# Redesigning a minibinder against a Chromatiaceae esterase

Our target was an esterase from Chromatiaceae: MAQIIYLHGFASGPKPQSPKVALLRTLGHAVHCLDTQGGYRPEDYQRAAAALHLAHSSPTSSPDPSTGSAPDSPTHSLPDLLVGSSLGGFWARRLGLRLGLPWIGLNPALRPSATLARYGGRLQRFDVDAHFSWRAEDALAYRPLEAETLSGTAPGLILVAEDDDVVDAQETLALAGDCERLVLPRGGHELANTADYADTLARFIERITVAAP

And this was our starting binder: SGLSPEERAYAERLIAQNIAVFRQIQRSWLRSGGASEEDIEENARIVDRHERAVARLRSPDATDEERREAIRELEEVKAAARRLLERLEAAQ

Predicted structure:
């Protein structure tokens, strides 16, 4: 059993009943869904990650007390695996490489400054009947993070659907660097047919949970 | 509420349909390379109508007439959102 943190994408939230979360649980793993609470800027993901003890690794800074561990925080140890979809895939990869944690990106949006700049105004969330505001400047806040060289060696897996009409699969493959990949001819942005990739996920997770020689 | 179970179920279906259309509008912007300022403003007005209608429908102080009016407004929101979506899809 792996301890997994799941990172939702843009315009989404924690959905314990999502097919992707359900698949991971059916494979026998514990899944905690990160919650950005309706924000999708870099600071919203960074704050949500810090609340799960994932993101205070700066060589020169002290931990931020406003994000500090309350006595009843839900976790005190790192997960075994980060899994993220779309924008959450960007964060799963980034956090995984920076923290030395295995990671999986599901149709990851590895250039969110371009992808998310296509949205504007009042937007409907995919997970609840709620709206949020988005501007192109919010998308541009991702450019410095995209520009950083991520030199970690943590095992990674990306799954891309060639028919994804939100994120260009070939761009994703070019940007992902040296990681394991599964390229599906179909599946769309949502990767809704989990049977297409369940075995690949199971084998990757088995390898990373027993990989120490 | 004084709405029948059938009226409540219908209202919830309208809400879900509107949410689905809003998501399709957002997907259409990705396919077209982005939303125009005019389309952003039109969508925002449609979303505001949706939110006000839902708030009225769910208010403990709304009369049955006000709730039924909110349902009719949700029908108009559906039509407006569908027209916007169709225009966006035709332009791609």
């Amino acid at each position: 059993m792996a301890q997994i943190i799941y990172l939702h994408g843009f315009a989404s939230g924690p959905k314990p009943q999502s097919p992707k979360v359900a698949l991971l649980r059916t494979l026998g793993h514990a899944v905690h869904c990160l919650d950005t609470q309706g924000g999708y800027r870099p600071e919203d993901y960074q704050r949500a990650a810090a609340a799960l003890h994932l993101a205070h690794s700066s060589p020169t800074s002290s931990p931020d007390p406003s994000t500090g561990s309350a006595p009843d925080s839900p976790t005190h140890s790192l997960p075994d695996l980060l899994v993220g979809s779309s924008l959450g895939g960007f964060w799963a990869r980034r956090l995984g490489l920076r923290l030395g944690l295995p990671w999986i990106g599901l149709n990851p949006a590895l250039r969110p400054s371009a992808t998310l700049a296509r949205y504007g105004g009042r937007l409907q969330r995919f997970d609840v009947d709620a709206h949020f505001s988005w501007r192109a400047e919010d998308a541009l806040a991702y450019r410095p993070l995209e520009a950083e060289t991520l030199s970690g060696t943590a095992p990674g897996l990306i799954l891309v659907a060639e028919d994804d009409d939100v994120v260009d699969a070939q761009e994703t493959l070019a940007l992902a660097g040296d990681c394991e990949r599964l390229v599906l001819p179909r599946g769309g942005h949502e990767l809704a047919n989990t049977a297409d990739y369940a075995d690949t996920l199971a084998r990757f997770i088995e390898r990373i949970t027993v990989a120490a020689p | 509420s004084g709405l029948s179970p059938e009226e409540r179920a219908y209202a919830e279906r309208l809400i879900a349909q509107n949410i689905a259309v809003f998501r399709q509008i957002q997907r259409s912007w990705l396919r077209s390379g982005g939303a125009s300022e005019e389309d952003i403003e039109e969508n925002a007005r449609i979303v505001d109508r949706h939110e006000r209608a839902v708030a009225r429908l769910r208010s403990p102080d709304a009369t049955d007439e006000e709730r039924r009016e909110a349902i009719r407004e949700l029908e108009e929101v559906k039509a407006a959102a569908r027209r916007l979506l169709e225009r966006l899809e035709a332009a791609q």

Nothing here was measured; every structure and every outcome was a computed prediction.

## Mutant 1

We began in the binder's second helix, changing alanine 44 to valine. The alanine only grazed the target's Arg122. This substitution likely disfavored complex formation, so we kept the starting design. No reliable pose emerged to tell us why.

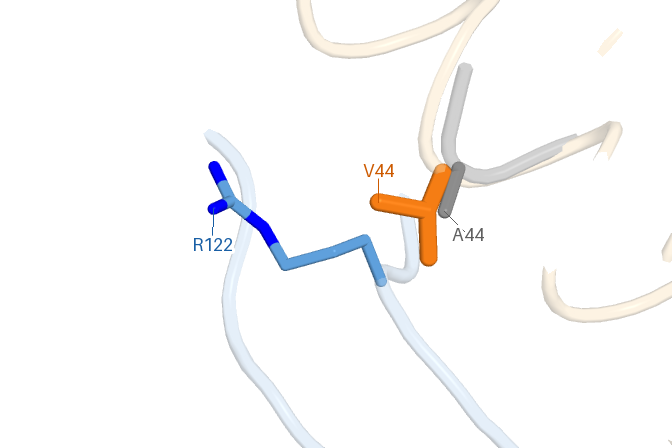
Alanine 44 to valine beside target Arg122, with the old side chain gray, the new one orange and the target blue. Here and below, any dashes link polar atoms that lie close in one sampled model; the discussion ignores those that don't recur across predictions.

## Mutant 2

Over in the first helix, we changed arginine 31 to tyrosine. The arginine had formed a salt bridge with the target's Asp165. For this binder, tyrosine was predicted to hinder binding. Its placement was uncertain, but losing the positive charge was a plausible cause.

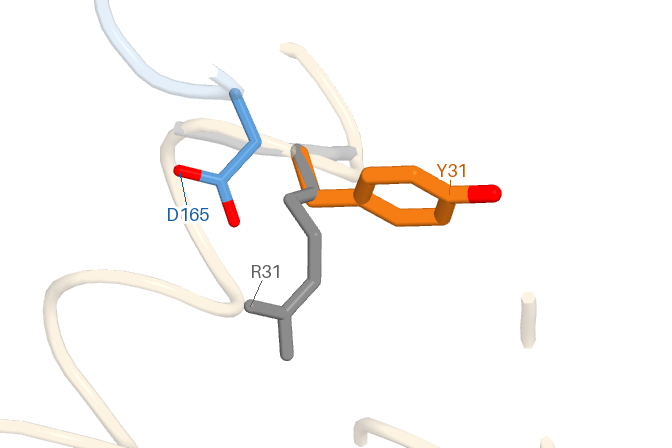
Arginine 31 to tyrosine, beside target Asp165.

## Mutant 3

Next came glutamate 51 to aspartate, in the second helix. The glutamate made a salt bridge to the target's Arg122 and a hydrogen bond to its His131. According to the prediction, aspartate made the binder worse at holding the target. The new contacts were unresolved; perhaps the shorter side chain could not reach those partners.

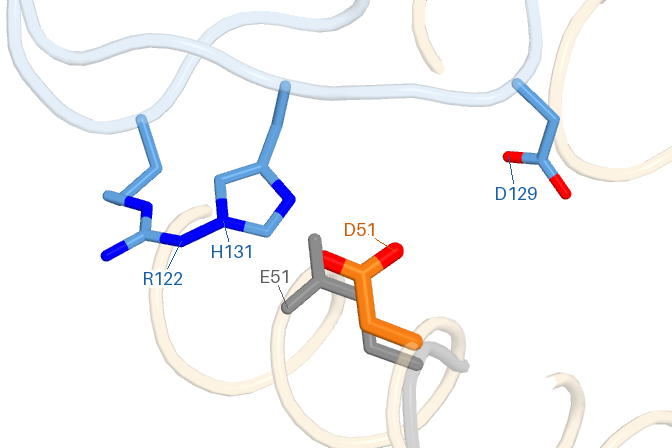
Glutamate 51 to aspartate, with target Arg122, Asp129 and His131.

## Mutant 4

What about glutamate 51 to arginine, facing those same partners? The predicted affinity trailed that of the best design so far, still our starting binder. We had no dependable structure, but arginine might have repelled the target's Arg122. Together, these two mutants suggested that both charge and reach mattered.

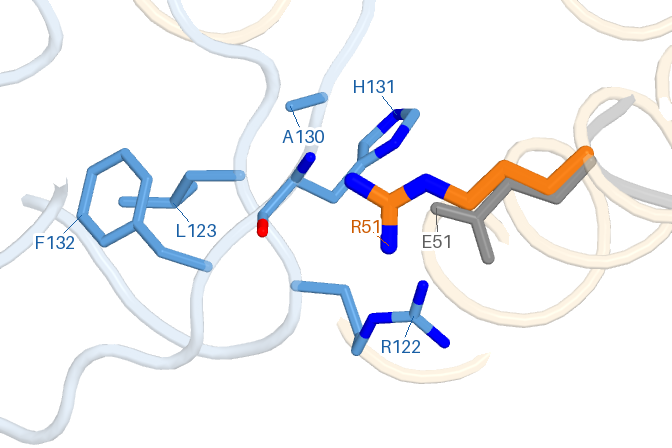
Glutamate 51 to arginine, overlaid on the earlier pose near target Arg122 and His131.

## Mutant 5

In the loop between those helices, we changed glycine 34 to glutamate. The glycine just brushed the target's Arg118. This mutant was a weaker binder in the prediction, with no clear bound arrangement. Possibly the loop needed glycine's backbone freedom.

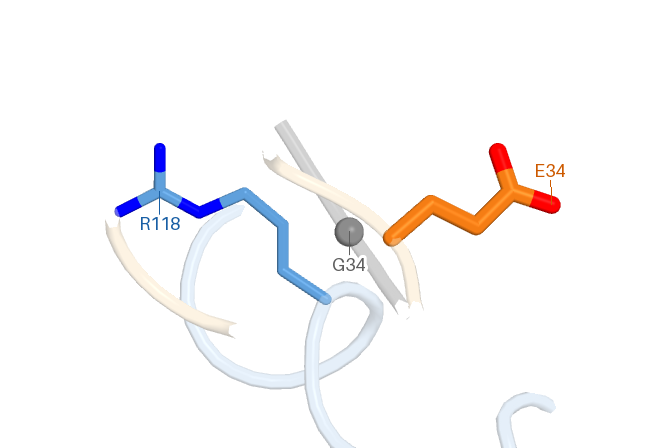
Glycine 34 to glutamate, beside target Arg118.

## Mutant 6

Two first-helix substitutions came together: glutamine 26 to tyrosine and leucine 30 to valine. The glutamine lay against the target's Tyr119, Leu123 and Gln124, hydrogen-bonding to the Gln124 backbone. The leucine rested on the target's Arg118, Tyr119 and Val166, its backbone hydrogen-bonded to Arg118.

The pair likely disfavored complex formation and was dropped. Without a trustworthy pose or separate mutants, we could not blame either substitution.

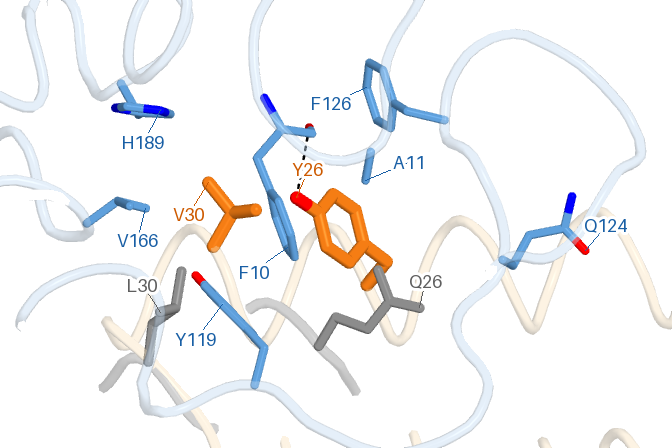
Glutamine 26 to tyrosine and leucine 30 to valine, near target Tyr119, Gln124 and Val166.

## Mutant 7

Back in the second helix, we changed valine 47 to methionine. The valine sat against the target's Arg122 and His131. For this binder, methionine helped predicted binding, and we carried it forward.

It kept both contacts and added the target's Gln124, so a longer, flexible side chain probably covered this surface better. Elsewhere, binder Arg23 gained a hydrogen bond to the backbone of target Val128, while binder Arg27 lost its salt bridge to target Asp165.

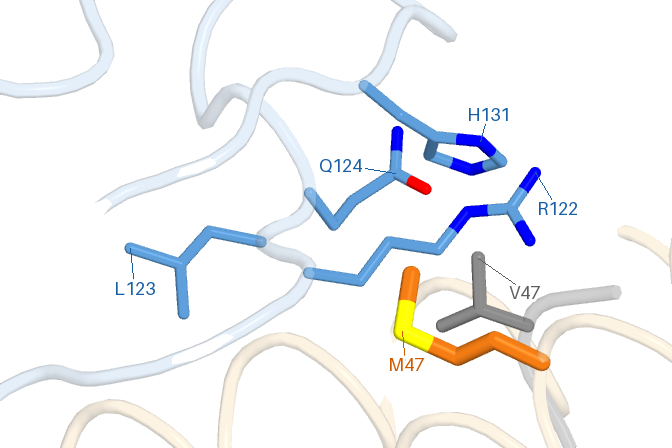
Valine 47 to methionine, with target Arg122, Leu123, Gln124 and His131.

## Mutant 8

Then came leucine 30 to isoleucine with aspartate 48 to glutamine. The leucine, remember, touched the target's Arg118, Tyr119 and Val166; the aspartate, in the second helix, formed a salt bridge with target Arg122. According to the prediction, the pair made the binder better at holding the target, so both stayed.

Isoleucine preserved leucine's contacts, and glutamine traded the salt bridge for packing. Binder Glu51 now also leaned on target Arg122, while binder Met47 left target His131. A snugger fit may have helped, but neither substitution could take the credit alone.

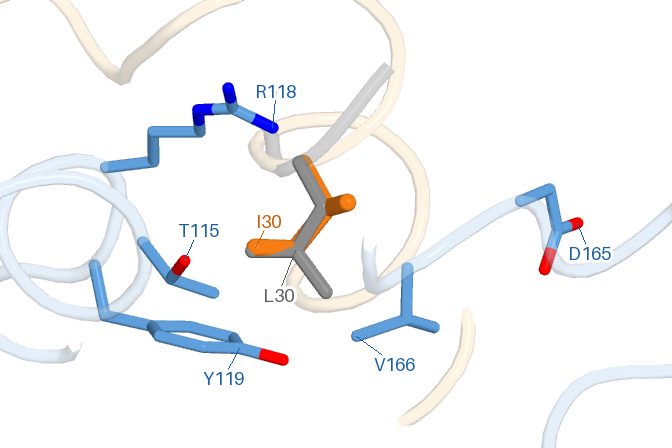
Leucine 30 to isoleucine, near target Arg118, Tyr119 and Val166.

## Mutant 9

In the first helix, we paired isoleucine 19 to glutamine with glutamine 26 to leucine. The isoleucine contacted the target's Gln124 and Asp129, and the original glutamine held that hydrogen bond to the Gln124 backbone. Computed affinity fell far below that of the best design so far.

The complex could not be placed confidently. Leucine's side chain had no way to make the hydrogen bond, though lost packing at position 19 might also have contributed.

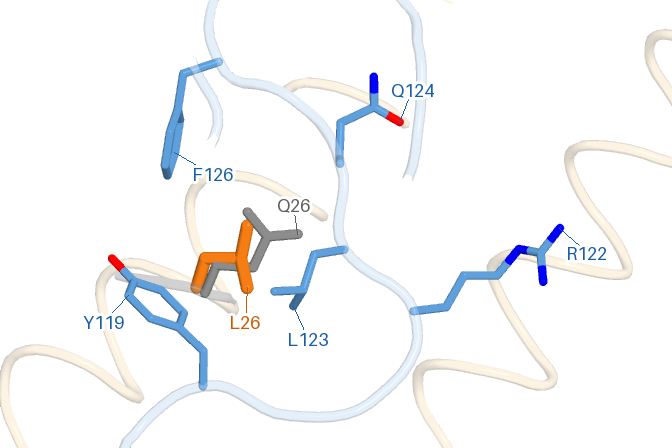
Glutamine 26 to leucine, overlaid on the earlier pose near target Tyr119, Leu123 and Gln124.

## Mutant 10

On the same helix, we changed arginine 23 to methionine. The arginine lay on the target's Phe126 and hydrogen-bonded to the backbone of its Arg125 and Val128. This mutant was modelled as a much weaker binder.

Methionine touched target Gln124 and Phe126, but both hydrogen bonds vanished. They were apparently an important anchor, since even a restored salt bridge between binder Arg27 and target Asp165 did not compensate.

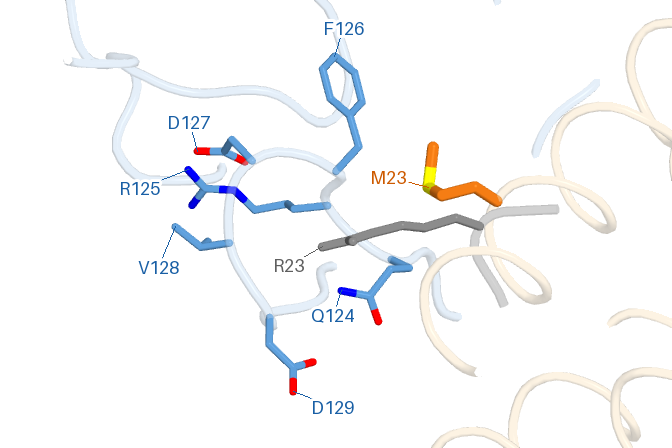
Arginine 23 to methionine, along target Gln124 through Asp129.

## Mutant 11

We next changed isoleucine 30 to tryptophan, where isoleucine met the target's Arg118, Tyr119 and Val166. This likely disfavored complex formation, so isoleucine stayed.

Tryptophan kept the backbone hydrogen bond and added a hydrogen bond to target Tyr119, yet stopped packing against Arg118. Its rigid ring may have fitted less well than leucine or isoleucine.

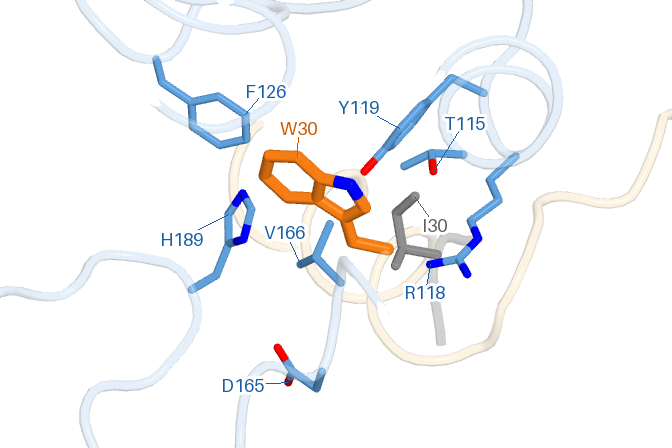
Isoleucine 30 to tryptophan, near target Arg118, Tyr119 and Val166.

## Mutant 12

Here we combined isoleucine 19 to leucine with methionine 47 to lysine. The isoleucine touched the target's Gln124 and Asp129, and the methionine by now spanned its Arg122, Leu123 and Gln124. According to the prediction, the pair made the binder far worse at holding the target, and we kept neither.

No convincing pose appeared. Lysine might have been repelled by target Arg122, but we could not separate that from the change at position 19.

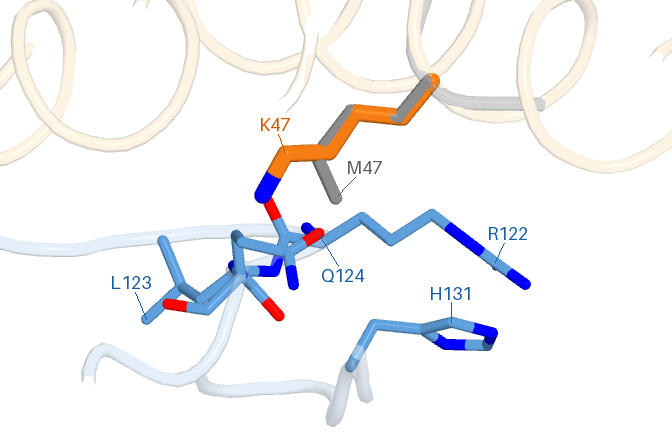
Methionine 47 to lysine, overlaid on the earlier pose near target Arg122, Leu123 and Gln124.

## Mutant 13

Back in the loop, we changed alanine 35 to proline. The alanine shared a backbone-to-backbone hydrogen bond with the target's Arg118. The predicted affinity exceeded that of the best design so far, and proline was retained.

The hydrogen bond was gone, and proline only skimmed target Arg118, Tyr119 and Gly120. Contacts did not explain the gain; perhaps the ring stiffened the loop in a useful shape.

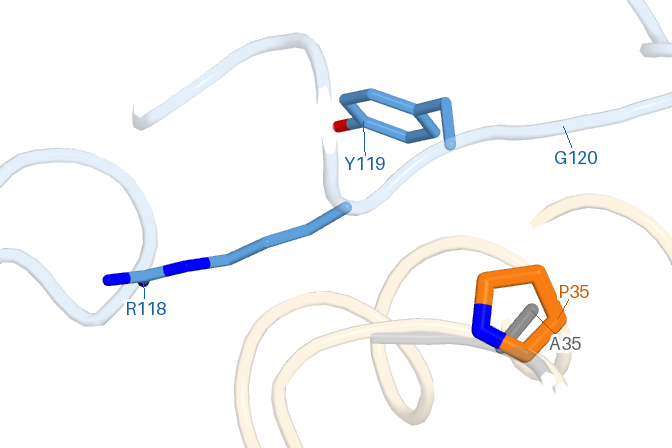
Alanine 35 to proline, with target Arg118, Tyr119 and Gly120.

## Mutant 14

We then changed alanine 44 to aspartate, revisiting that glancing contact with the target's Arg122. This mutant was predicted to be a stronger binder and became the best design so far.

Aspartate hydrogen-bonded to the backbone of target Arg122, which neither alanine's nor valine's side chain could do. That probably explained the gain, perhaps aided by new packing of binder Arg23 on target Gln124 and binder Glu51 on target Arg122.

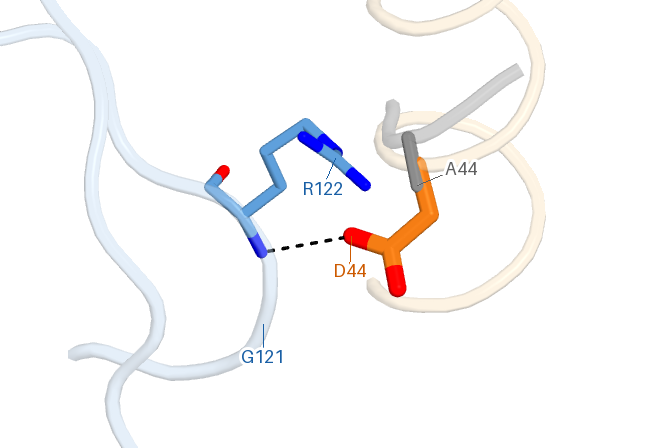
Alanine 44 to aspartate, with target Gly121 and Arg122.

## Mutant 15

And isoleucine 19 to methionine? The isoleucine still rested on the target's Gln124 and Asp129. This mutant was expected to be a weaker binder, and we set it aside.

Methionine added a contact with target Val128, and binder Arg27 regained salt bridges to target Asp165 and Glu190. But binder Arg23 lost its hydrogen bonds to the target backbone, again suggesting that they mattered more.

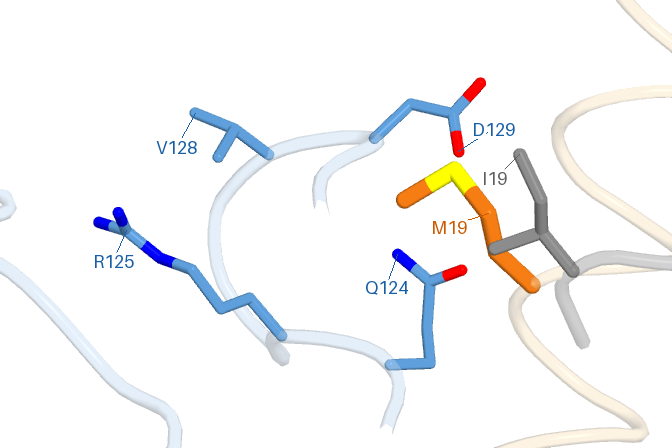
Isoleucine 19 to methionine, with target Gln124, Arg125, Val128 and Asp129.

## What the predictions favored

The best design overall carried Ile30, Pro35, Asp44, Met47 and Gln48: SGLSPEERAYAERLIAQNIAVFRQIQRSWIRSGGPSEEDIEENDRIMQRHERAVARLRSPDATDEERREAIRELEEVKAAARRLLERLEAAQ

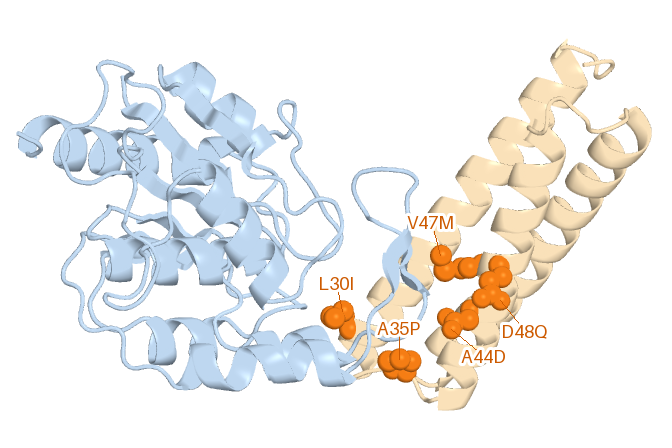
The final complex, with the target pale blue, the binder pale orange and the changed side chains as orange spheres.

It was predicted to bind far better than the start, with a confidently modelled interface.

So what did this target want? The predictions favored polar binder side chains that reached its backbone: Arg23 most clearly, then Asp44, with Gln26 and Asn43 making similar bonds. They favored binder Arg31 opposite target Asp165, and a long acid, Glu51, opposite target Arg122. For packing, they preferred isoleucine at binder position 19, a medium aliphatic residue at 30 and methionine at 47, with Gly34 and Pro35 in the loop.

They argued against aromatic replacements at 30 or 31, a shorter or positive residue at 51 and, above all, extra contacts bought at the cost of the hydrogen bonds from binder Arg23.